# Mutations in a minibinder against an Achromobacter XRE family regulator

The target was an XRE family transcriptional regulator from Achromobacter.

Target sequence: MQFNSEIFFAAPREAPMEPMRFLEQSEIARCATYRQAVRLAWEQRQPHGMTMRTLAELCGMYPQHVSSYLHEDPLMPSGAPRLNLPADKISVFEAAVGNYAVSQYLIRLGHLTIMQEVIATQGRA

Starting binder sequence: SAEANAPASAEDIREVLELIDRALRKLRRRLREVEASGGSAEAREEIARLKRWIDLLETLRIVMRGLLEQGAPGLVTNRRAAAIKEFPRMILSQ

Predicted starting complex, target first:
């Protein structure tokens, strides 16, 4: 796996930084898909005027890929799947938009999925 | 309770990650064994379950590592950390 070297060079800062936000759990709960969580994170971005081009630059992503990640439709008109935000980009994406919506979604989904798997295992006993 | 809703520590998240890594090693070994044993209906069902569990744990590992890198372990409450630990512990106890 290759890391973006620019991330490592941006480490220490002396000035205060605006804290990242936790979104309300009710908003997270309405996300039915990973794509919807990524879109929610983008919709709630700080500053709200951030463009997709700026996001792409901050995250080391191509603007075309960002457009795909943020598109409402998971499919192209052709029926082919659109690209999703790669998992190894979640942290830099959340830092760029200033909130944890994608992580909140995945932790909630993981917890719920674990509960389902545990119940299913107990029922087989 | 207020304790269960309190934020998890970085140490708690590191423990989650250690348990996940141990469970993933066991699950991957078991998957190889079942895949080698044949194609019964029971084997196919177990393979599907093992793949779901591996995918779940790999996803959680990525998210938890990201939280440590961002200095935000407290996004996870103690309740959720405990639930997430319970699953790999169950796997390791089998």
């Amino acid at each position: 796996m290759q890391f973006n070297s620019e991330i490592f060079f941006a480490a220490p800062r002396e000035a205060p930084m605006e804290p990242m936000r936790f979104l309300e759990q009710s908003e997270i709960a309405r996300c039915a898909t990973y794509r919807q969580a990524v879109r929610l994170a983008w919709e709630q971005r700080q500053p709200h005027g951030m463009t997709m081009r700026t996001l792409a630059e901050l995250c080391g992503m191509y603007p075309q890929h960002v457009s795909s990640y943020l598109h409402e439709d998971p499919l192209m008109p052709s029926g082919a799947p659109r690209l999703n935000l790669p998992a190894d980009k979640i942290s830099v994406f959340e830092a760029a938009v200033g909130n944890y919506a994608v992580s909140q979604y995945l932790i909630r989904l993981g917890h719920l999925t674990i509960m389902q798997e545990v119940i299913a295992t107990q029922g087989r006993a | 309770s207020a304790e269960a809703n309190a934020p998890a520590s970085a140490e708690d998240i590191r423990e989650v990650l250690e348990l996940i890594d141990r469970a993933l090693r066991k699950l991957r070994r078991r998957l190889r064994e079942v895949e080698a044993s044949g194609g019964s209906a029971e084997a196919r069902e177990e393979i599907a379950r093992l793949k779901r569990w591996i995918d779940l744990l790999e996803t959680l590992r990525i998210v938890m590592r990201g939280l440590l890198e961002q200095g935000a372990p407290g996004l996870v409450t103690n309740r959720r950390a405990a639930a997430i630990k319970e699953f790999p512990r169950m796997i390791l106890s089998q």

All structures and binding effects described here were predicted, and none was measured.

## Trial 1: I84V

I84V scored far below the starting design in predicted binding. Ile84, on the binder's third helix, had rested against the target's Ile114, but the valine variant could not be placed on the target with confidence. Valine is only one methyl group shorter, so this hydrophobic contact may have depended on isoleucine's full reach.

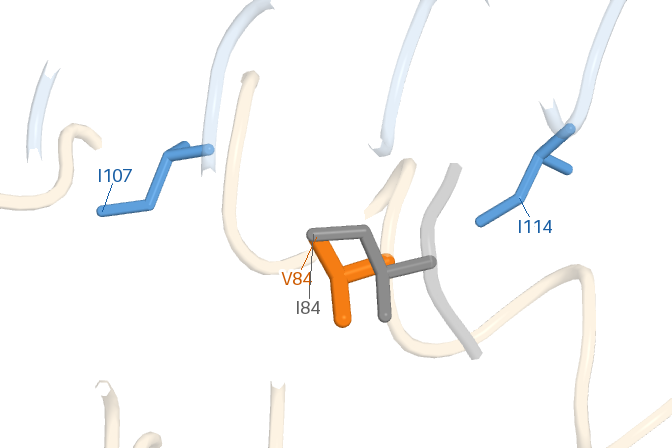
The I84V site near target Ile107 and Ile114, with the old side chain in gray, the new one in orange and target residues in blue. Only one of the repeated predictions is pictured each time, with dashes for its possible hydrogen bonds; some don't hold up in repeat predictions, and the text doesn't count them.

## Trial 2: L60M

L60M brought a large predicted loss against the starting design. Leu60, on the binder's second helix, had only grazed target Leu106, Gly110 and Ile114, yet methionine left the modelled complex uncertain. Such light contacts did not explain a loss this size, though leucine's branched shape may have mattered to the local fit.

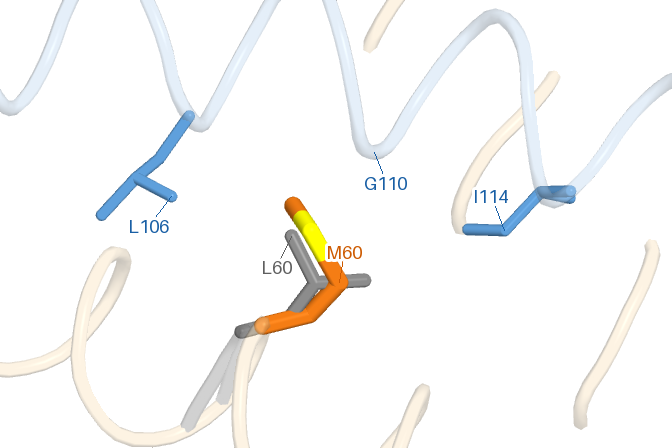
L60M beside target Leu106, Gly110 and Ile114.

## Trial 3: Q70K

With Q70K, computed binding went down sharply from the start. Gln70, on the second helix, had lain against target Ser91 and formed a hydrogen bond to its backbone. No reliable binding mode emerged for lysine, which may have been unable to reproduce the neutral amide's interaction with its longer, charged side chain.

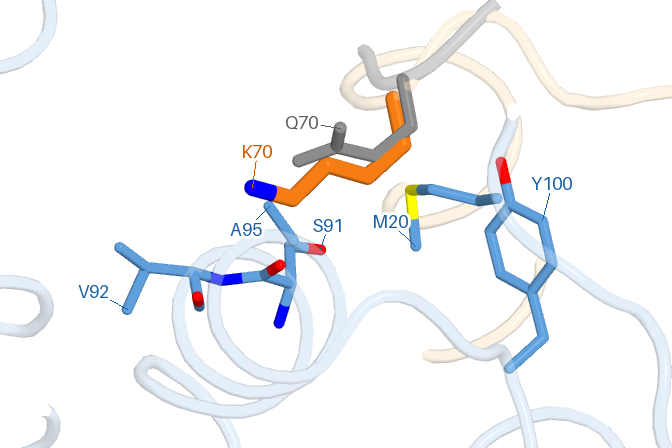
Q70K laid onto the earlier design's pose, near target Met20, Ser91, Val92, Ala95 and Tyr100.

## Trial 4: R80T

R80T came out far ahead of the starting design in the prediction. Arg80, on the third helix, had touched and hydrogen-bonded to target His111, but it also pressed against target Arg108, bringing two positive charges together. Threonine kept both interactions with His111 and no longer contacted Arg108. Elsewhere, binder Leu75 gained a contact with target Ile107.

The likely benefit was relief of charge repulsion with no sacrifice of the hydrogen bond. This variant became the best design so far.

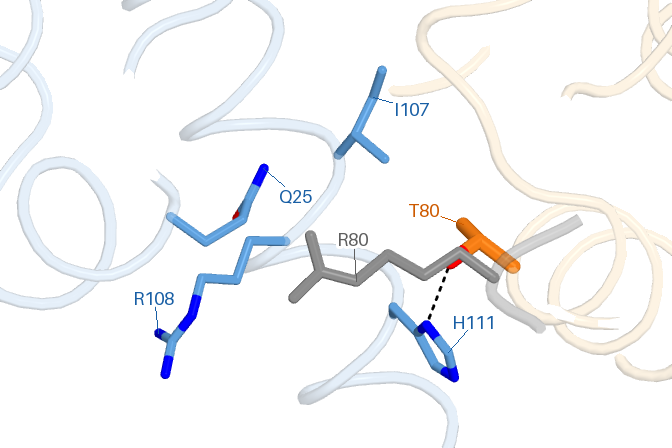
R80T among target Gln25, Ile107, Arg108 and His111.

## Trial 5: L75V

L75V added a clear predicted gain over the R80T design. Leu75, in the loop between the binder's second and third helices, had contacted target Phe22, Tyr100, Gln104 and Ile107. Valine gave up Ile107 but held the rest. Meanwhile, binder Met64 and Val76 came into contact with Ile107, and binder Leu67 with target Ser103.

A more compact hydrophobic residue apparently let its neighbors settle closer to the target. The mutation was kept, making R80T+L75V the best design so far.

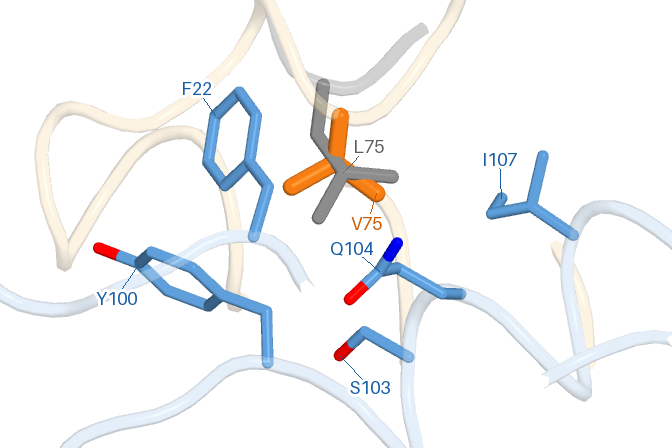
L75V with target Phe22, Tyr100, Ser103, Gln104 and Ile107.

## Trial 6: V63F

V63F ranked far lower than R80T+L75V in predicted binding. Val63, on the second helix, had nestled against Ser103, Leu106 and Ile107 on a target helix. The phenylalanine variant had no dependable position on the target. A site already filled by valine probably offered too little room for an aromatic ring.

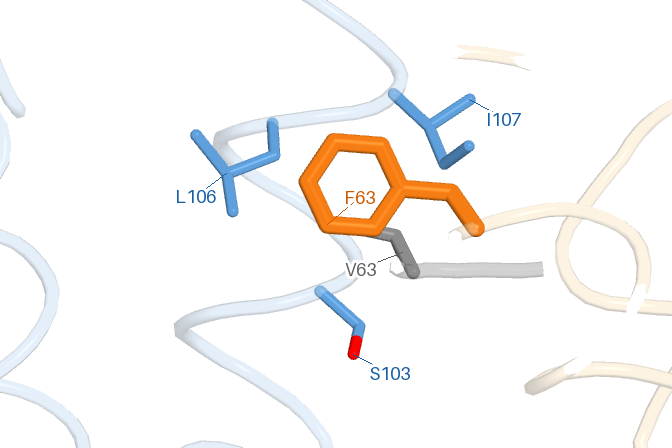
V63F facing target Ser103, Leu106 and Ile107.

## Trial 7: V75W

Computed binding fell far below the best design so far with V75W. The binder's loop valine had touched target Phe22, Tyr100 and Gln104. Tryptophan retained Phe22 and Gln104 but traded Tyr100 for Ile107, while binder Val76 lost its own contact with Ile107. As with leucine, a larger residue here reached Ile107 when Val76 did not, suggesting that bulk kept the loop from seating well.

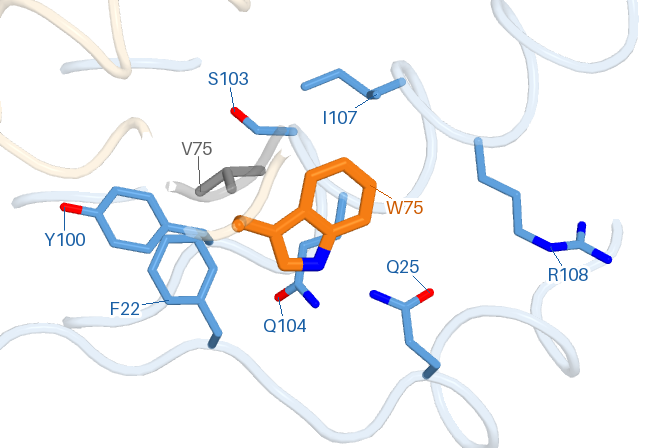
V75W surrounded by target Phe22, Gln25, Tyr100, Ser103, Gln104, Ile107 and Arg108.

## Trial 8: L67V

L67V finished far behind the best design so far in the prediction. Leu67, on the second helix, had leaned on target Tyr100 and Ser103. Valine lost Tyr100 and only brushed Ser103. It preserved the hydrophobic character of the position but seemed too short to span the gap to the target.

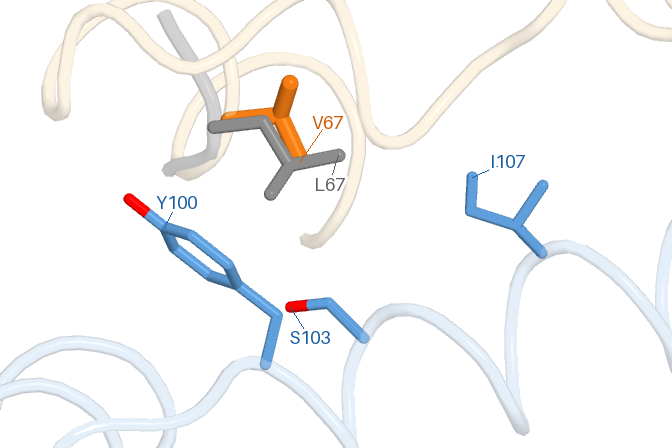
L67V opposite target Tyr100, Ser103 and Ile107.

## Trial 9: L67M

L67M produced a large predicted loss relative to the best design so far. Methionine kept neither of leucine's contacts, with target Tyr100 and Ser103, and made only a glancing one with Ile107. Binder Leu60 also lost a contact it had by then formed with target Gly110. Since both a shorter and a longer hydrophobic side chain fared poorly, the site appeared to select for leucine's particular shape.

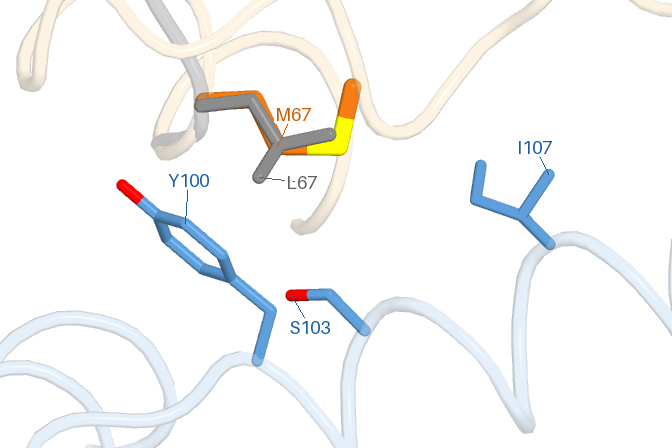
L67M near target Tyr100, Ser103 and Ile107.

## Trial 10: L56H

L56H scored far below the best design so far in modelled binding. Leu56, on the second helix, had covered target Gly110 and Thr113, and with histidine the binder's placement became uncertain. Glycine leaves a shallow space on a helix that a neighboring aliphatic side chain can fill. A flat, polar imidazole ring was probably a poor substitute there.

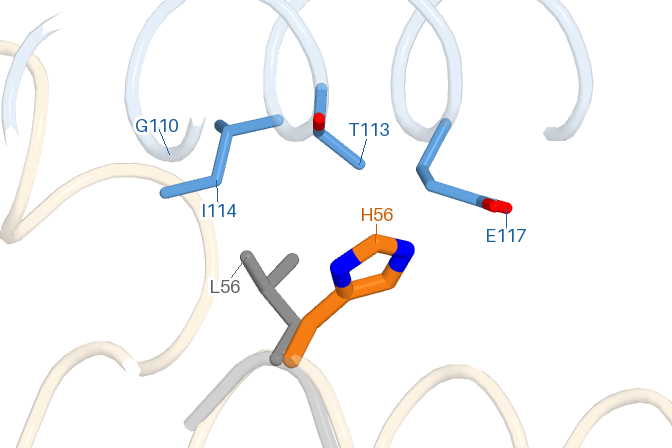
L56H laid onto the earlier design's pose, beside target Gly110, Thr113, Ile114 and Glu117.

## Trial 11: L60V

For L60V, computed binding went down steeply. In the best design so far, binder Leu60 sat against target Ile107 and Gly110, a closer fit than at the start. Valine lost Ile107 and scarcely reached Gly110, and binder Leu56 lost its contact with Gly110 as well. Together with the methionine result, this suggested that the position needed both leucine's reach and its branching.

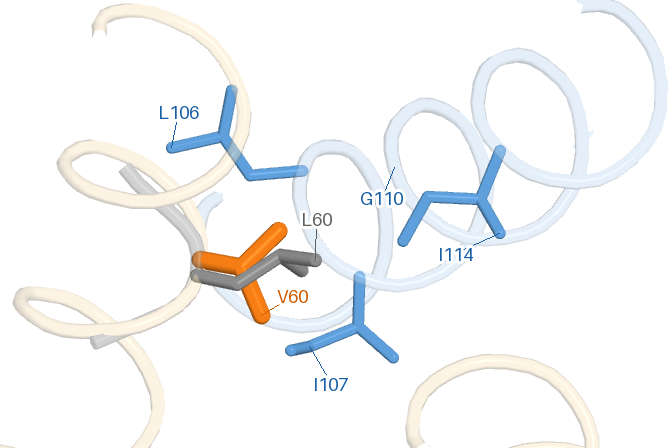
L60V with target Leu106, Ile107, Gly110 and Ile114.

## Trial 12: V75K

V75K ranked far lower than the best design so far in the prediction. The binder's loop valine had fitted against target Phe22, Tyr100 and Gln104, whereas lysine yielded no trustworthy model of the complex. A long, charged side chain was likely costly to bury in this partly aromatic site. Of the residues tried there, compact, nonpolar valine did best.

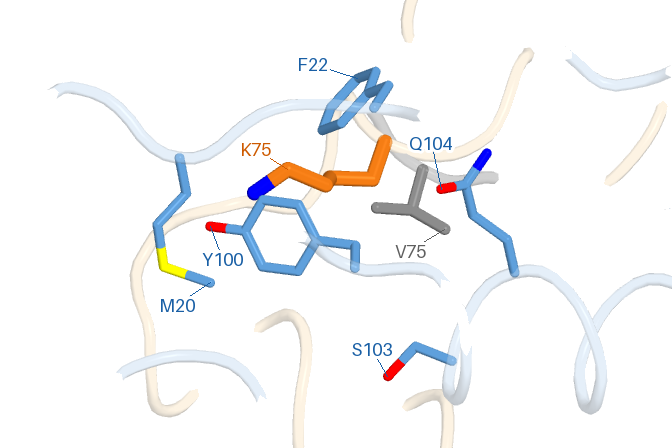
V75K laid onto the earlier design's pose, near target Met20, Phe22, Tyr100, Ser103 and Gln104.

## Trial 13: G74M

G74M left predicted binding about level with the best design so far. Gly74, in the same binder loop, had only skimmed target Phe22, and methionine made a fuller contact with it. The extra hydrophobic contact brought no evident benefit, perhaps because it was offset by the loss of glycine's backbone freedom. The mutation was not kept.

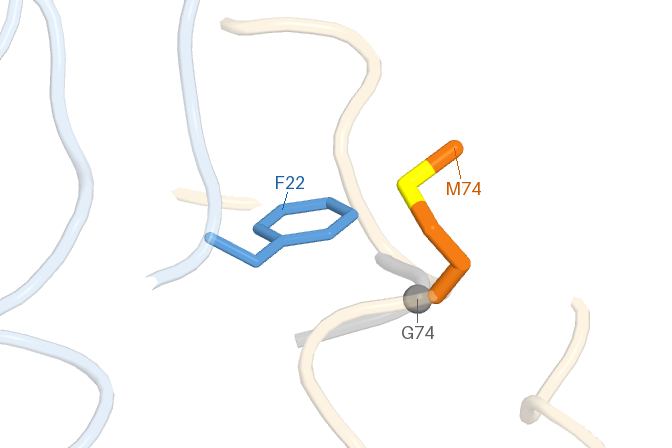
G74M next to target Phe22.

## Trial 14: R49Y

R49Y came out far behind the best design so far in the prediction. Arg49, on the second helix, had been close to the similarly charged target Arg124. Tyrosine removed that charge, but the variant could not be positioned with any certainty. The contacts did not explain the loss, and the result showed that removing a like-charge pair did not guarantee a gain.

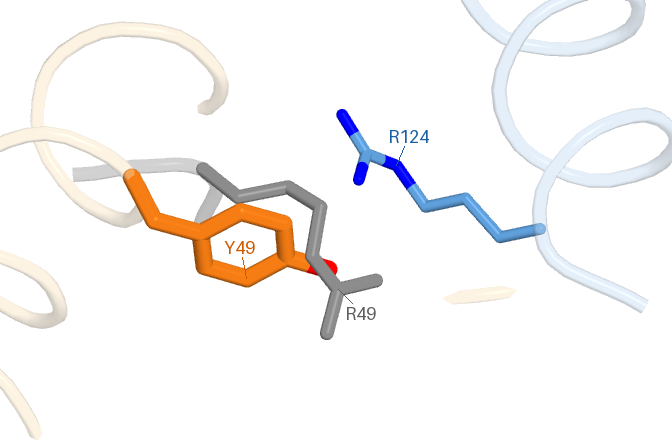
R49Y near target Arg124.

## Trial 15: P88A

P88A scored clearly above R80T+L75V in predicted binding. Neither proline nor alanine at this position on the third helix made a consistent contact with the target. The only change in contacts was that binder Leu60 no longer touched target Gly110, which did not account for a gain.

Proline lacks the backbone amide hydrogen used in helical hydrogen bonding, so alanine may have steadied the helix carrying binder Ile84 and Phe87. R80T+L75V+P88A became the best design so far.

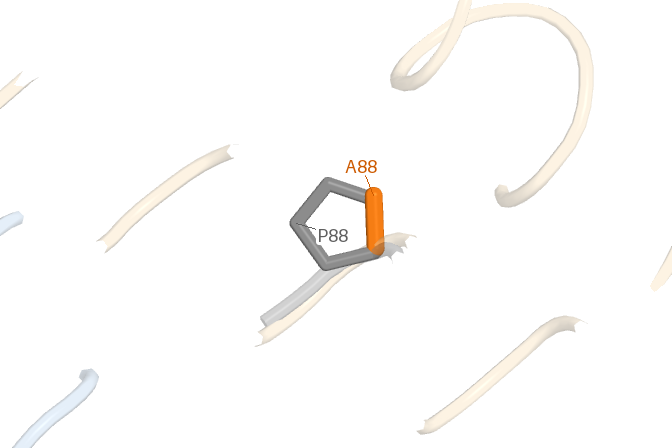
The P88A site, with no target residue close enough to be drawn.

## Trial 16: V63I

V63I gave a clear predicted loss against R80T+L75V+P88A. Isoleucine preserved binder Val63's contacts with target Ser103, Leu106 and Ile107 and added one with Ile90. However, binder Thr59, a helical turn away, lost its contact with Leu106. The extra methyl group may have nudged the helices apart, consistent with the heavier loss from the still larger phenylalanine.

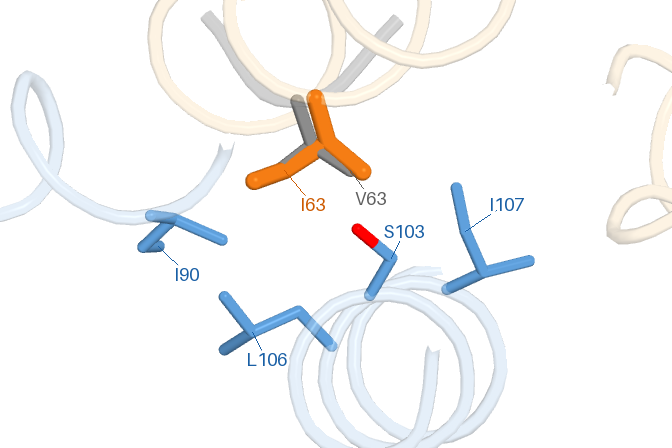
V63I against target Ile90, Ser103, Leu106 and Ile107.

## Trial 17: W53R

With W53R, computed binding was essentially unchanged from the best design so far. Trp53, on the second helix, had lain against target Glu117 and donated a hydrogen bond to it. Arginine instead formed a salt bridge with Glu117 and a hydrogen bond to target Thr121, while binder Phe87 gained a contact with Glu117. The two arrangements seemed to be of similar value, and tryptophan was retained.

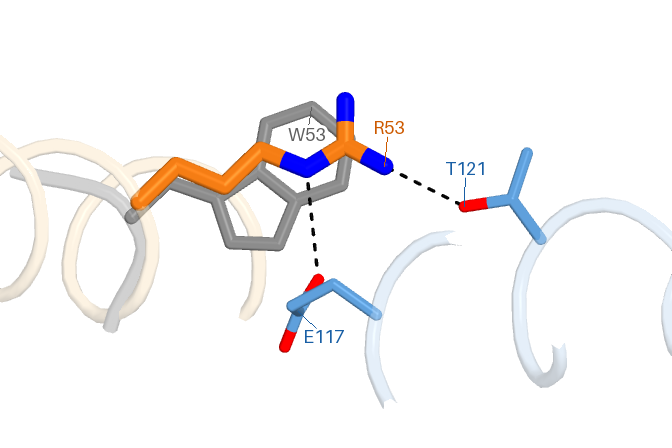
W53R with target Glu117 and Thr121.

## The resulting design

The best design overall was R80T+L75V+P88A. It ranked far higher than the start in predicted binding, and its interface was modelled with confidence.

Final binder sequence: SAEANAPASAEDIREVLELIDRALRKLRRRLREVEASGGSAEAREEIARLKRWIDLLETLRIVMRGLLEQGAPGVVTNRTAAAIKEFARMILSQ

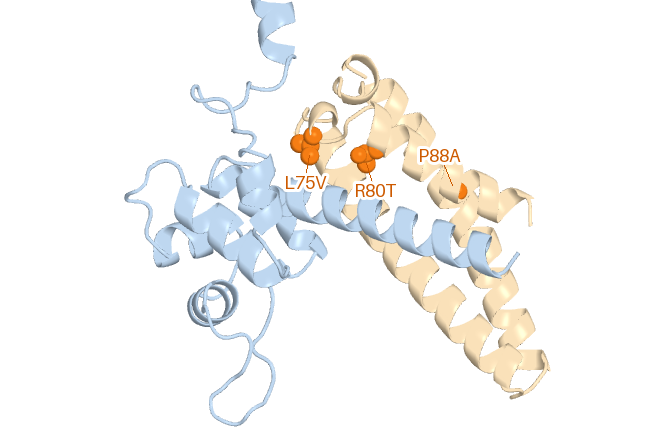
The whole final complex, with the target in pale blue, the binder in pale orange and the side chains that differ from the start as orange spheres.

## What this target wants from a binder

The predictions favored closely sized aliphatic side chains along the target's helical surface from Tyr100 to Val118. On the binder's second helix, these were Leu56 over Gly110 and Thr113, Leu60 against Ile107, Val63 against Ser103, Leu106 and Ile107, and Leu67 against Tyr100 and Ser103. On the third helix, Ile84 met Ile114. Every replacement tried at these positions lowered computed binding, even conservative ones. Binder Met64 and Val76 also touched Ile107, and Phe87 touched Ile114 and Val118, though none was varied.

Beside target Phe22, Tyr100 and Gln104, the predictions favored a small hydrophobic residue at binder position 75, and disfavored bulk or positive charge. At position 80 they favored a short, neutral side chain that hydrogen-bonded to His111 without bringing a positive charge to Arg108. Target Glu117 formed a salt bridge with binder Arg52 and accepted either tryptophan or arginine as a partner at position 53. Away from direct contact, alanine was preferred to proline at helical position 88.

The predictions also argued against lysine at binder position 70 and tyrosine at 49, although neither position was among the final design's main contacts. Extra contacts alone were a poor guide, as G74M and V63I showed: the favored side chains were those that fitted their own site and appeared to leave their neighbors room to reach the target.